The binder covers a patch of head decoration protein D where several strands meet their neighboring loops. The strands offer a proline, a tyrosine and a valine among charged side chains, while the loops are largely polar.

Target sequence: MAKGFVQDGNTLTFTAPAGGVVNGKMYKVGDLVVVADGTFPAGSECEGHLVGVWEYPKTSANVAAQFAKAYLLADGSAITTTATGNTLIGVFTEAFANGDTVCTVRLNGVSVA

The starting minibinder has 69 residues and lays its first two helices across this patch: SPDSENADWLRRTMEFVREAIAQGNERQLQKLLRVLKFYMEIHDLSPENRRLAQEILAIIEEALRRMNQ

This is the structural model for those sequences.
Amino acid sequence: MAKGFVQDGNTLTFTAPAGGVVNGKMYKVGDLVVVADGTFPAGSECEGHLVGVWEYPKTSANVAAQFAKAYLLADGSAITTTATGNTLIGVFTEAFANGDTVCTVRLNGVSVA
Amino acid sequence: SPDSENADWLRRTMEFVREAIAQGNERQLQKLLRVLKFYMEIHDLSPENRRLAQEILAIIEEALRRMNQ
Repeated sequence: MAKGFVQDGNTLTFTAPAGGVVNGKMYKVGDLVVVADGTFPAGSECEGHLVGVWEYPKTSANVAAQFAKAYLLADGSAITTTATGNTLIGVFTEAFANGDTVCTVRLNGVSVA
Repeated sequence: SPDSENADWLRRTMEFVREAIAQGNERQLQKLLRVLKFYMEIHDLSPENRRLAQEILAIIEEALRRMNQ
């Protein structure tokens, strides 16, 4: 075990932001995007997943190639191919067509802008 | 408007549900069910859109029930 190891870092603890968190919804917390591991009111200590493959609503008007960059809308409500105004979170795991309302994405687990 | 976007998403989802039922595609129906439930949880839907979402949910659940008989 390398010196200084604490944990795998696939999940991190954070304080639920204003409005609380909903299980499975993605949130930008500081410079990270996480998937909330449970539903909690604002101010509660909770856990977020930084990596993994997640099924999520997709904005229907976009075409995504397999492994194209995936972006989360500012309100966390859906994933899009449009970079402007949105947060890069990883890539689509497969191709998705114009009109698809569901996608799967792999979170990159790195700090975002 | 956000509620207008919700209505469009729901109408498109209903189209996919009808297609999956016609094709007997149980895997697609289970995926649509999971995402619809999640969508209903994370969006603030108008009464009209909540009613539409509940109708779609019932259609999926009935179709899945028939496929598992």

All structures and binding changes here are computed predictions, not laboratory measurements. Each design makes one or more replacements in the parent, the best binder so far.

## Design 1: W9I, F16S, Y39E

Applied together, W9I, F16S and Y39E yield a far looser predicted binder. In the parent, W9 rests on target T101 and hydrogen bonds to its backbone, F16 covers target G99 and D100, and Y39 leans on target P57. The variant cannot be placed reliably. Losing three aromatic rings probably removes too much contact surface, though no single replacement can be blamed.

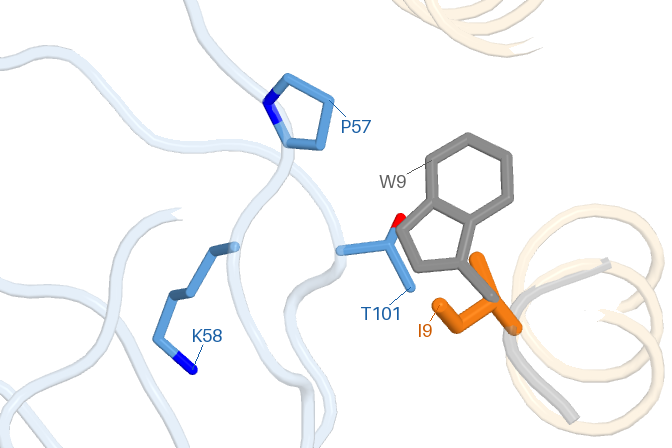
W9I, laid onto the parent's pose, with the old side chain gray, the new one orange and target P57, K58 and T101 blue. Here and below, any dashes link polar atoms that lie close in one sampled model; a bond that most other predictions lack is treated as absent in the text.

## Design 2: W9L, F16H, H43Y

After W9L, F16H and H43Y, the binder is expected to hold the target far more loosely than the parent does. Leucine cannot reproduce tryptophan's hydrogen bond to target T101, histidine puts a smaller, more polar ring by target G99 and D100, and tyrosine adds bulk by target S77. Any of these could matter, and no dependable pose emerges.

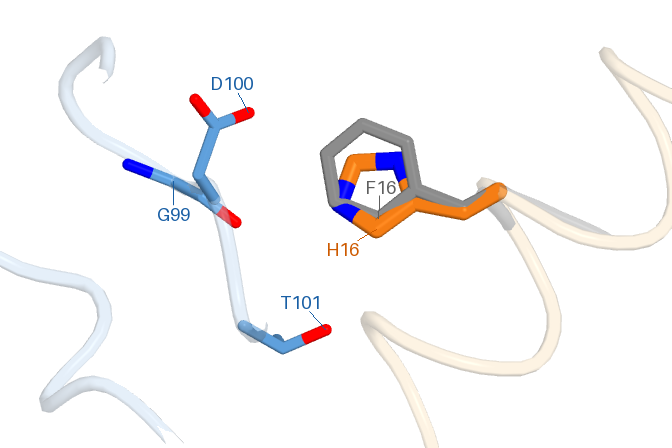
F16H, laid onto the parent's pose, beside target G99, D100 and T101.

## Design 3: W9N, F38Y, H43N

With W9N, F38Y and H43N, predicted affinity declines steeply from the parent. The asparagines shorten the side chains that reached target T101 and S77, while tyrosine alters a ring nestled among target G24, K25, Y56 and P57. The new contacts are too uncertain to read.

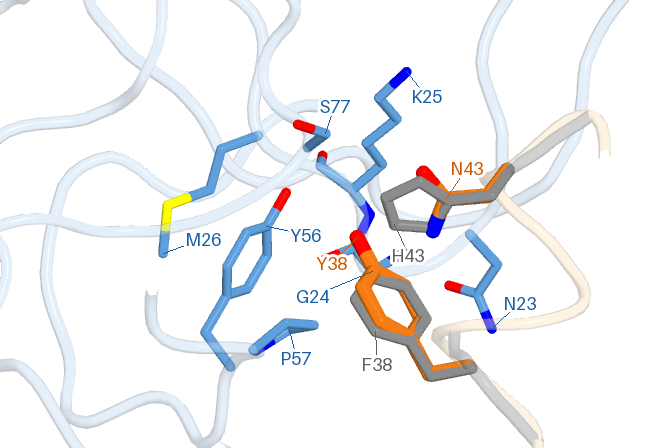
F38Y and H43N, laid onto the parent's pose, with target G24, K25, Y56, P57 and S77.

## Design 4: F38Y

The calculations indicate that F38Y alone strongly disfavors complex formation. One added hydroxyl is enough to leave the binder without a convincing pose. The site formed by target G24, K25, Y56 and P57 may lack room for it, or may bury it without a hydrogen-bond partner. This replacement could account for the previous result by itself.

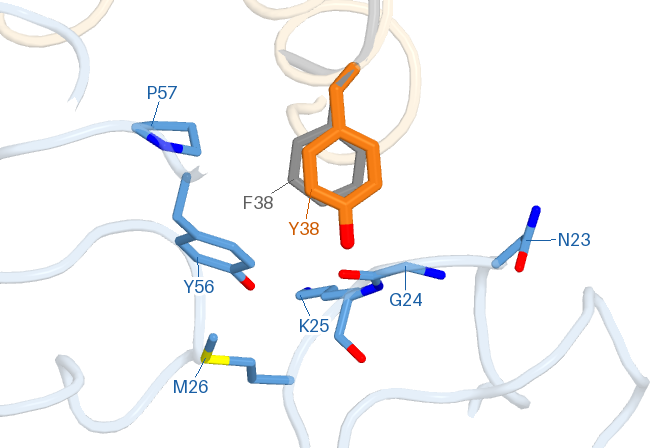
F38Y, laid onto the parent's pose, among target G24, K25, Y56 and P57.

## Design 5: R12G, R34K, F38V

The thing to know about R12G, R34K and F38V is that together they greatly weaken the predicted interaction. The parent's R12 touches target G99, and its R34 forms a salt bridge with target E55. The variant's placement is unresolved. Lysine keeps the charge with less reach, glycine tends to destabilize helices, and valine probably underfills the space that binder F38 occupied.

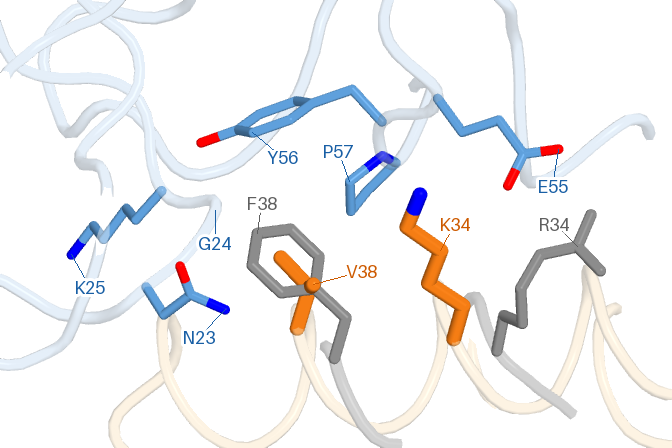
F38V and R34K with target G24, K25, E55, Y56 and P57.

## Design 6: V35I, Y39L

Introducing V35I and Y39L sharply lowers predicted affinity. Both parent residues lie against target P57, and V35 also meets target E55 and V102. Isoleucine may crowd this spot, and leucine lacks the flat aromatic face that suits proline. With no trustworthy pose, these remain guesses, but hydrophobicity alone seems insufficient.

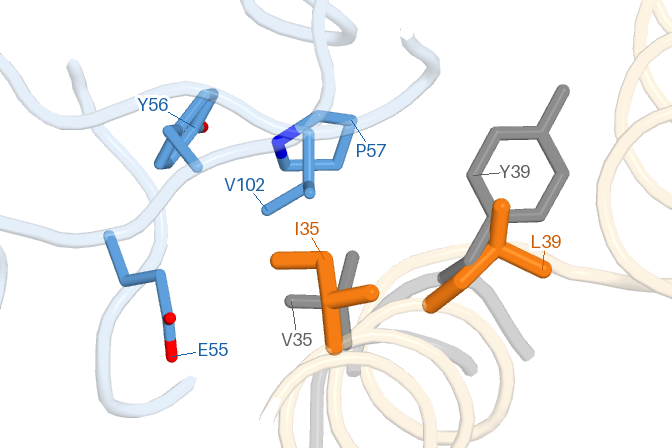
V35I and Y39L with target E55, Y56, P57 and V102.

## Design 7: L32V

L32V yields a tighter predicted binder. The leucine only grazed target V102, and the valine makes no consistent target contact, so direct contacts do not explain the gain. Elsewhere, binder W9 picks up target P57 and binder R12 reaches target S60, while binder F16 loses its packing against target G99 and D100. The smaller side chain may let the helices settle differently. L32V is carried forward.

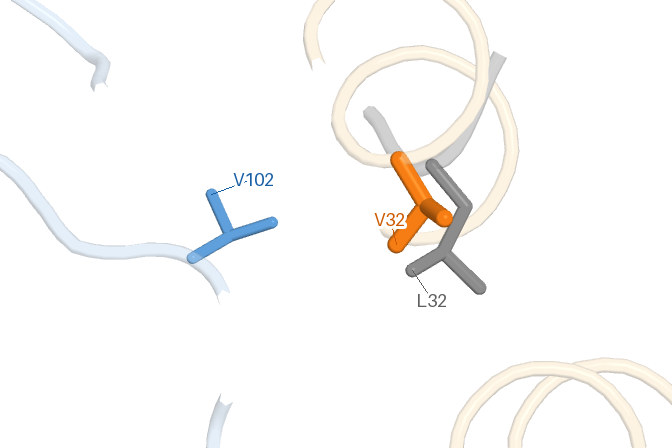
L32V near target V102.

## Design 8: I42D

After I42D, the modelled binder holds on far more loosely than its new parent. Isoleucine lay against target V22 and K25. Aspartate gives up the valine but keeps the lysine, forming a salt bridge with it, and binder K31 and V35 gain contacts with target E55 and Y56, respectively. A likely reading is that an ion pair here cannot repay the lost hydrophobic contact and the cost of stripping water from a charge.

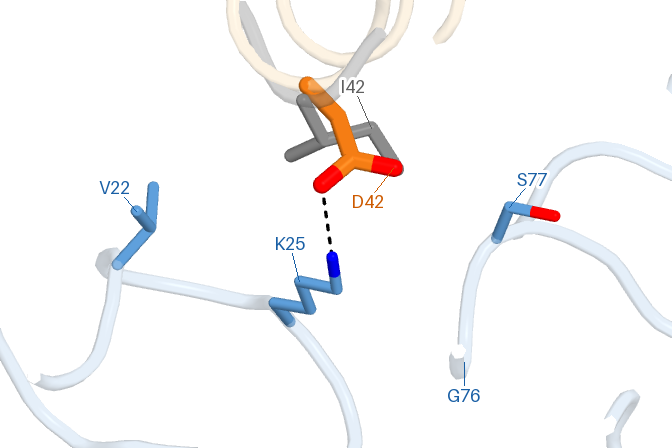
I42D with target V22, K25, G76 and S77.

## Design 9: D8E

With D8E, predicted affinity shows no real departure from the parent. Either acidic side chain merely brushes target S60, so the extra length appears to find nothing useful. The parent keeps D8.

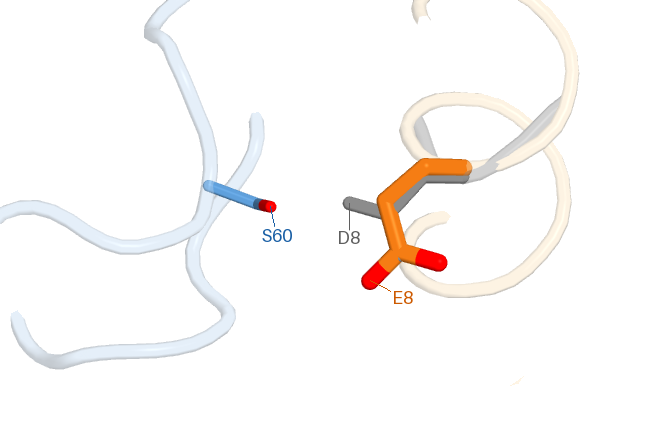
D8E near target S60.

## Design 10: R12D, F16Y, E19R

The calculations indicate that R12D, F16Y and E19R together favor complex formation. All sit on the first helix. Where arginine simply touched target S60, D12 adds a hydrogen bond. Y16 rests against target D100 and V102, whereas phenylalanine only skimmed the former. R19 replaces a glutamate that had no lasting contact and forms a salt bridge with target D100.

On the second helix, binder K31, V32 and V35 gain contacts with target E55, V102 and Y56, respectively. Better polar matching to the loops plausibly helps, though the credit cannot be divided. All three replacements join the parent.

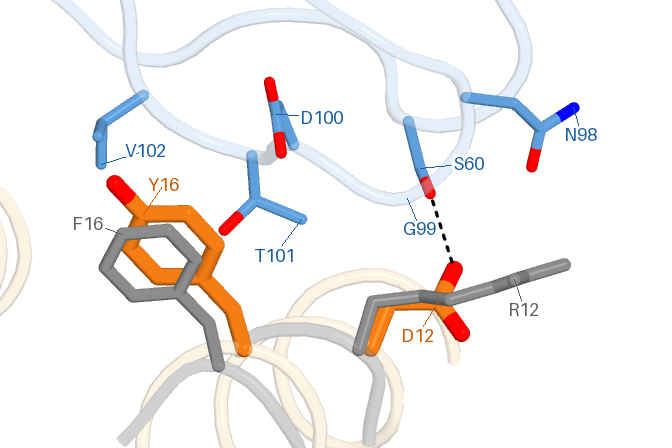
R12D and F16Y with target S60, G99, D100, T101 and V102.

## Design 11: Q28R, K31R

The point about Q28R and K31R is that the pair strengthens the predicted interaction. Binder position 28 has no regular target partner before or after. K31 lay against target E55 and V102, whereas R31 lies against target E55 and T104 and forms salt bridges with target E55 and E94. Binder R19 also gains a hydrogen bond to the backbone of target G99.

Arginine's broad charged tip can span neighboring carboxylates, which offers an explanation, although K31R is not tested alone. Both replacements are kept.

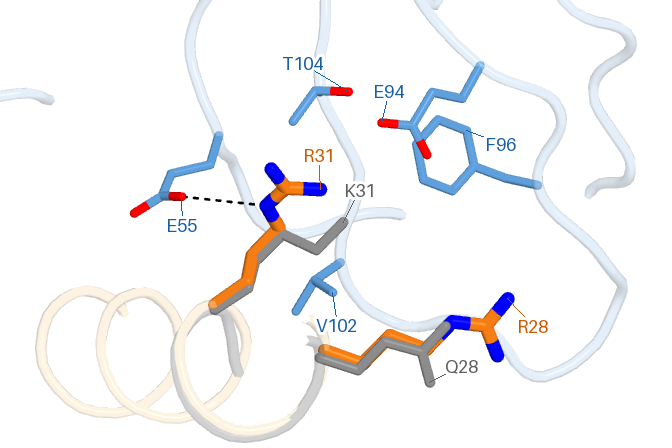
K31R and Q28R with target E55, E94, V102 and T104.

## Design 12: T13S, V32L

Introducing T13S and V32L lowers predicted affinity. Serine preserves threonine's hydrogen bond to target T101. The restored leucine only grazes target T101 and V102, where valine had come to sit against V102, and binder R34 loses its packing against target E55. This fits the preference for valine in design 7, but the serine could also contribute. The parent stands.

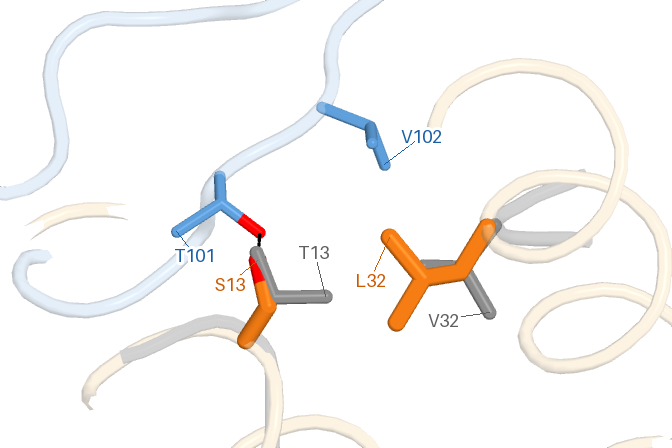
T13S and V32L with target T101 and V102.

## Design 13: W9S, D12Q, T13Y

Applied to the parent, W9S, D12Q and T13Y yield a looser predicted binder. W9 covered target P57 and T101 and hydrogen bonded to the backbones of target K58 and T101; serine keeps none of this. Q12 retains the hydrogen bond to target S60, but Y13 touches target T101 without threonine's bond. Binder Y39 also slips off target P57. The loss probably reflects both thinner packing and missing hydrogen bonds.

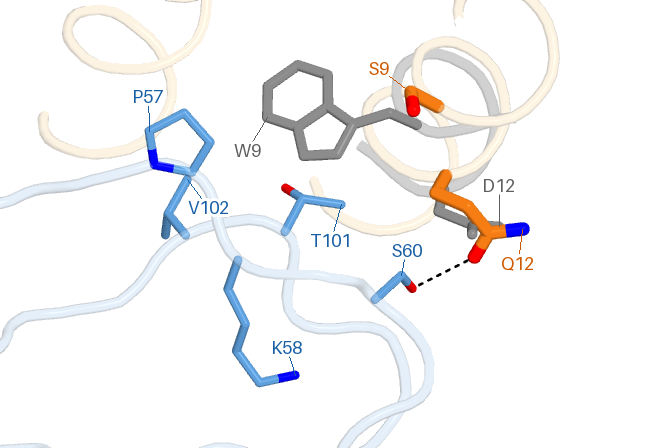
D12Q and W9S with target P57, K58, S60 and T101.

## Design 14: S4A, V17A

After S4A and V17A, the binder is expected to hold on about as tightly as the parent. Neither first-helix position engages the target before or after. Binder V32 loses its contact with target V102 at no evident cost, suggesting that valine's advantage lies elsewhere. Neither replacement is kept.

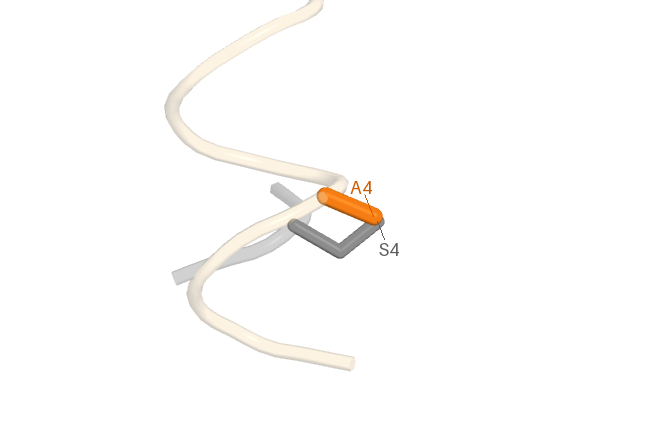
S4A, with no target residue close enough to draw.

## Design 15: T13S, R50E

With T13S and R50E, predicted affinity stays level with the parent. S13 touches target T101 and maintains the hydrogen bond, while binder position 50, on the third helix, stays out of the interface. Threonine's methyl group therefore looks dispensable, pointing to V32L as the likelier problem in design 12. The parent is unchanged.

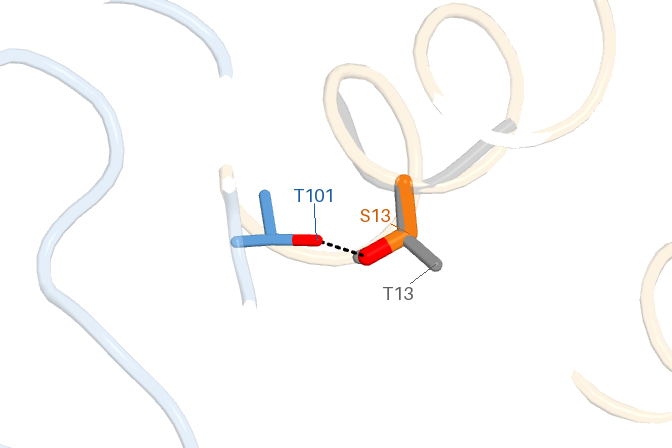
T13S beside target T101.

## Design 16: I21V

The calculations indicate that I21V is essentially neutral toward complex formation. Neither side chain makes sustained contact with the target, and the first helix apparently tolerates the trim. The parent keeps I21.

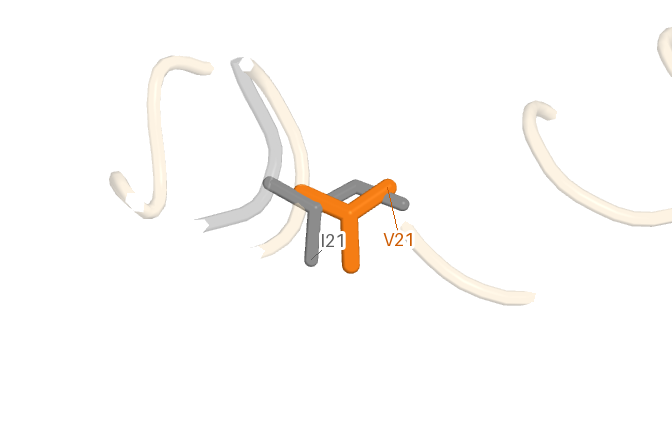
I21V, with no target residue close enough to draw.

## What this target wants

The best binder is design 11, which carries R12D, F16Y, E19R, Q28R, K31R and L32V. Its interface is confidently modelled, and its predicted binding is far better than that of the starting sequence.

Final sequence: SPDSENADWLRDTMEYVRRAIAQGNERRLQRVLRVLKFYMEIHDLSPENRRLAQEILAIIEEALRRMNQ

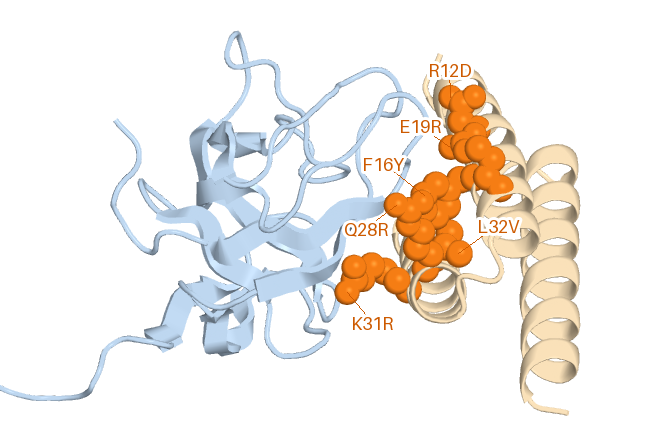
The final complex, with the target pale blue, the binder pale orange and side chains that differ from the start as orange spheres.

The predictions favor a closely fitted hydrophobic center, with binder W9, V35, F38 and Y39 around target P57 and binder I42 against target V22 and K25. The evidence is clearest for F38 and I42, since the others change only in combination. At binder position 32, valine is preferred over leucine, perhaps for how it seats the helices.

Around that center, the predictions favor positive side chains facing the target's acids: binder R19 at target D100, binder R31 at target E55 and E94, and binder R34 at target E55. Binder D12 and a small hydroxyl side chain at position 13 supply hydrogen bonds to target S60 and T101, respectively, while the binder's aromatic Y16 covers target D100 and V102.

On the binder, the predictions argue against adding a hydroxyl to F38, putting an acid at position 42, or stripping away aromatic rings around the target's proline. The modest replacements tried at binder positions 4, 8, 17 and 21, outside the main contact surface, offer no predicted gain.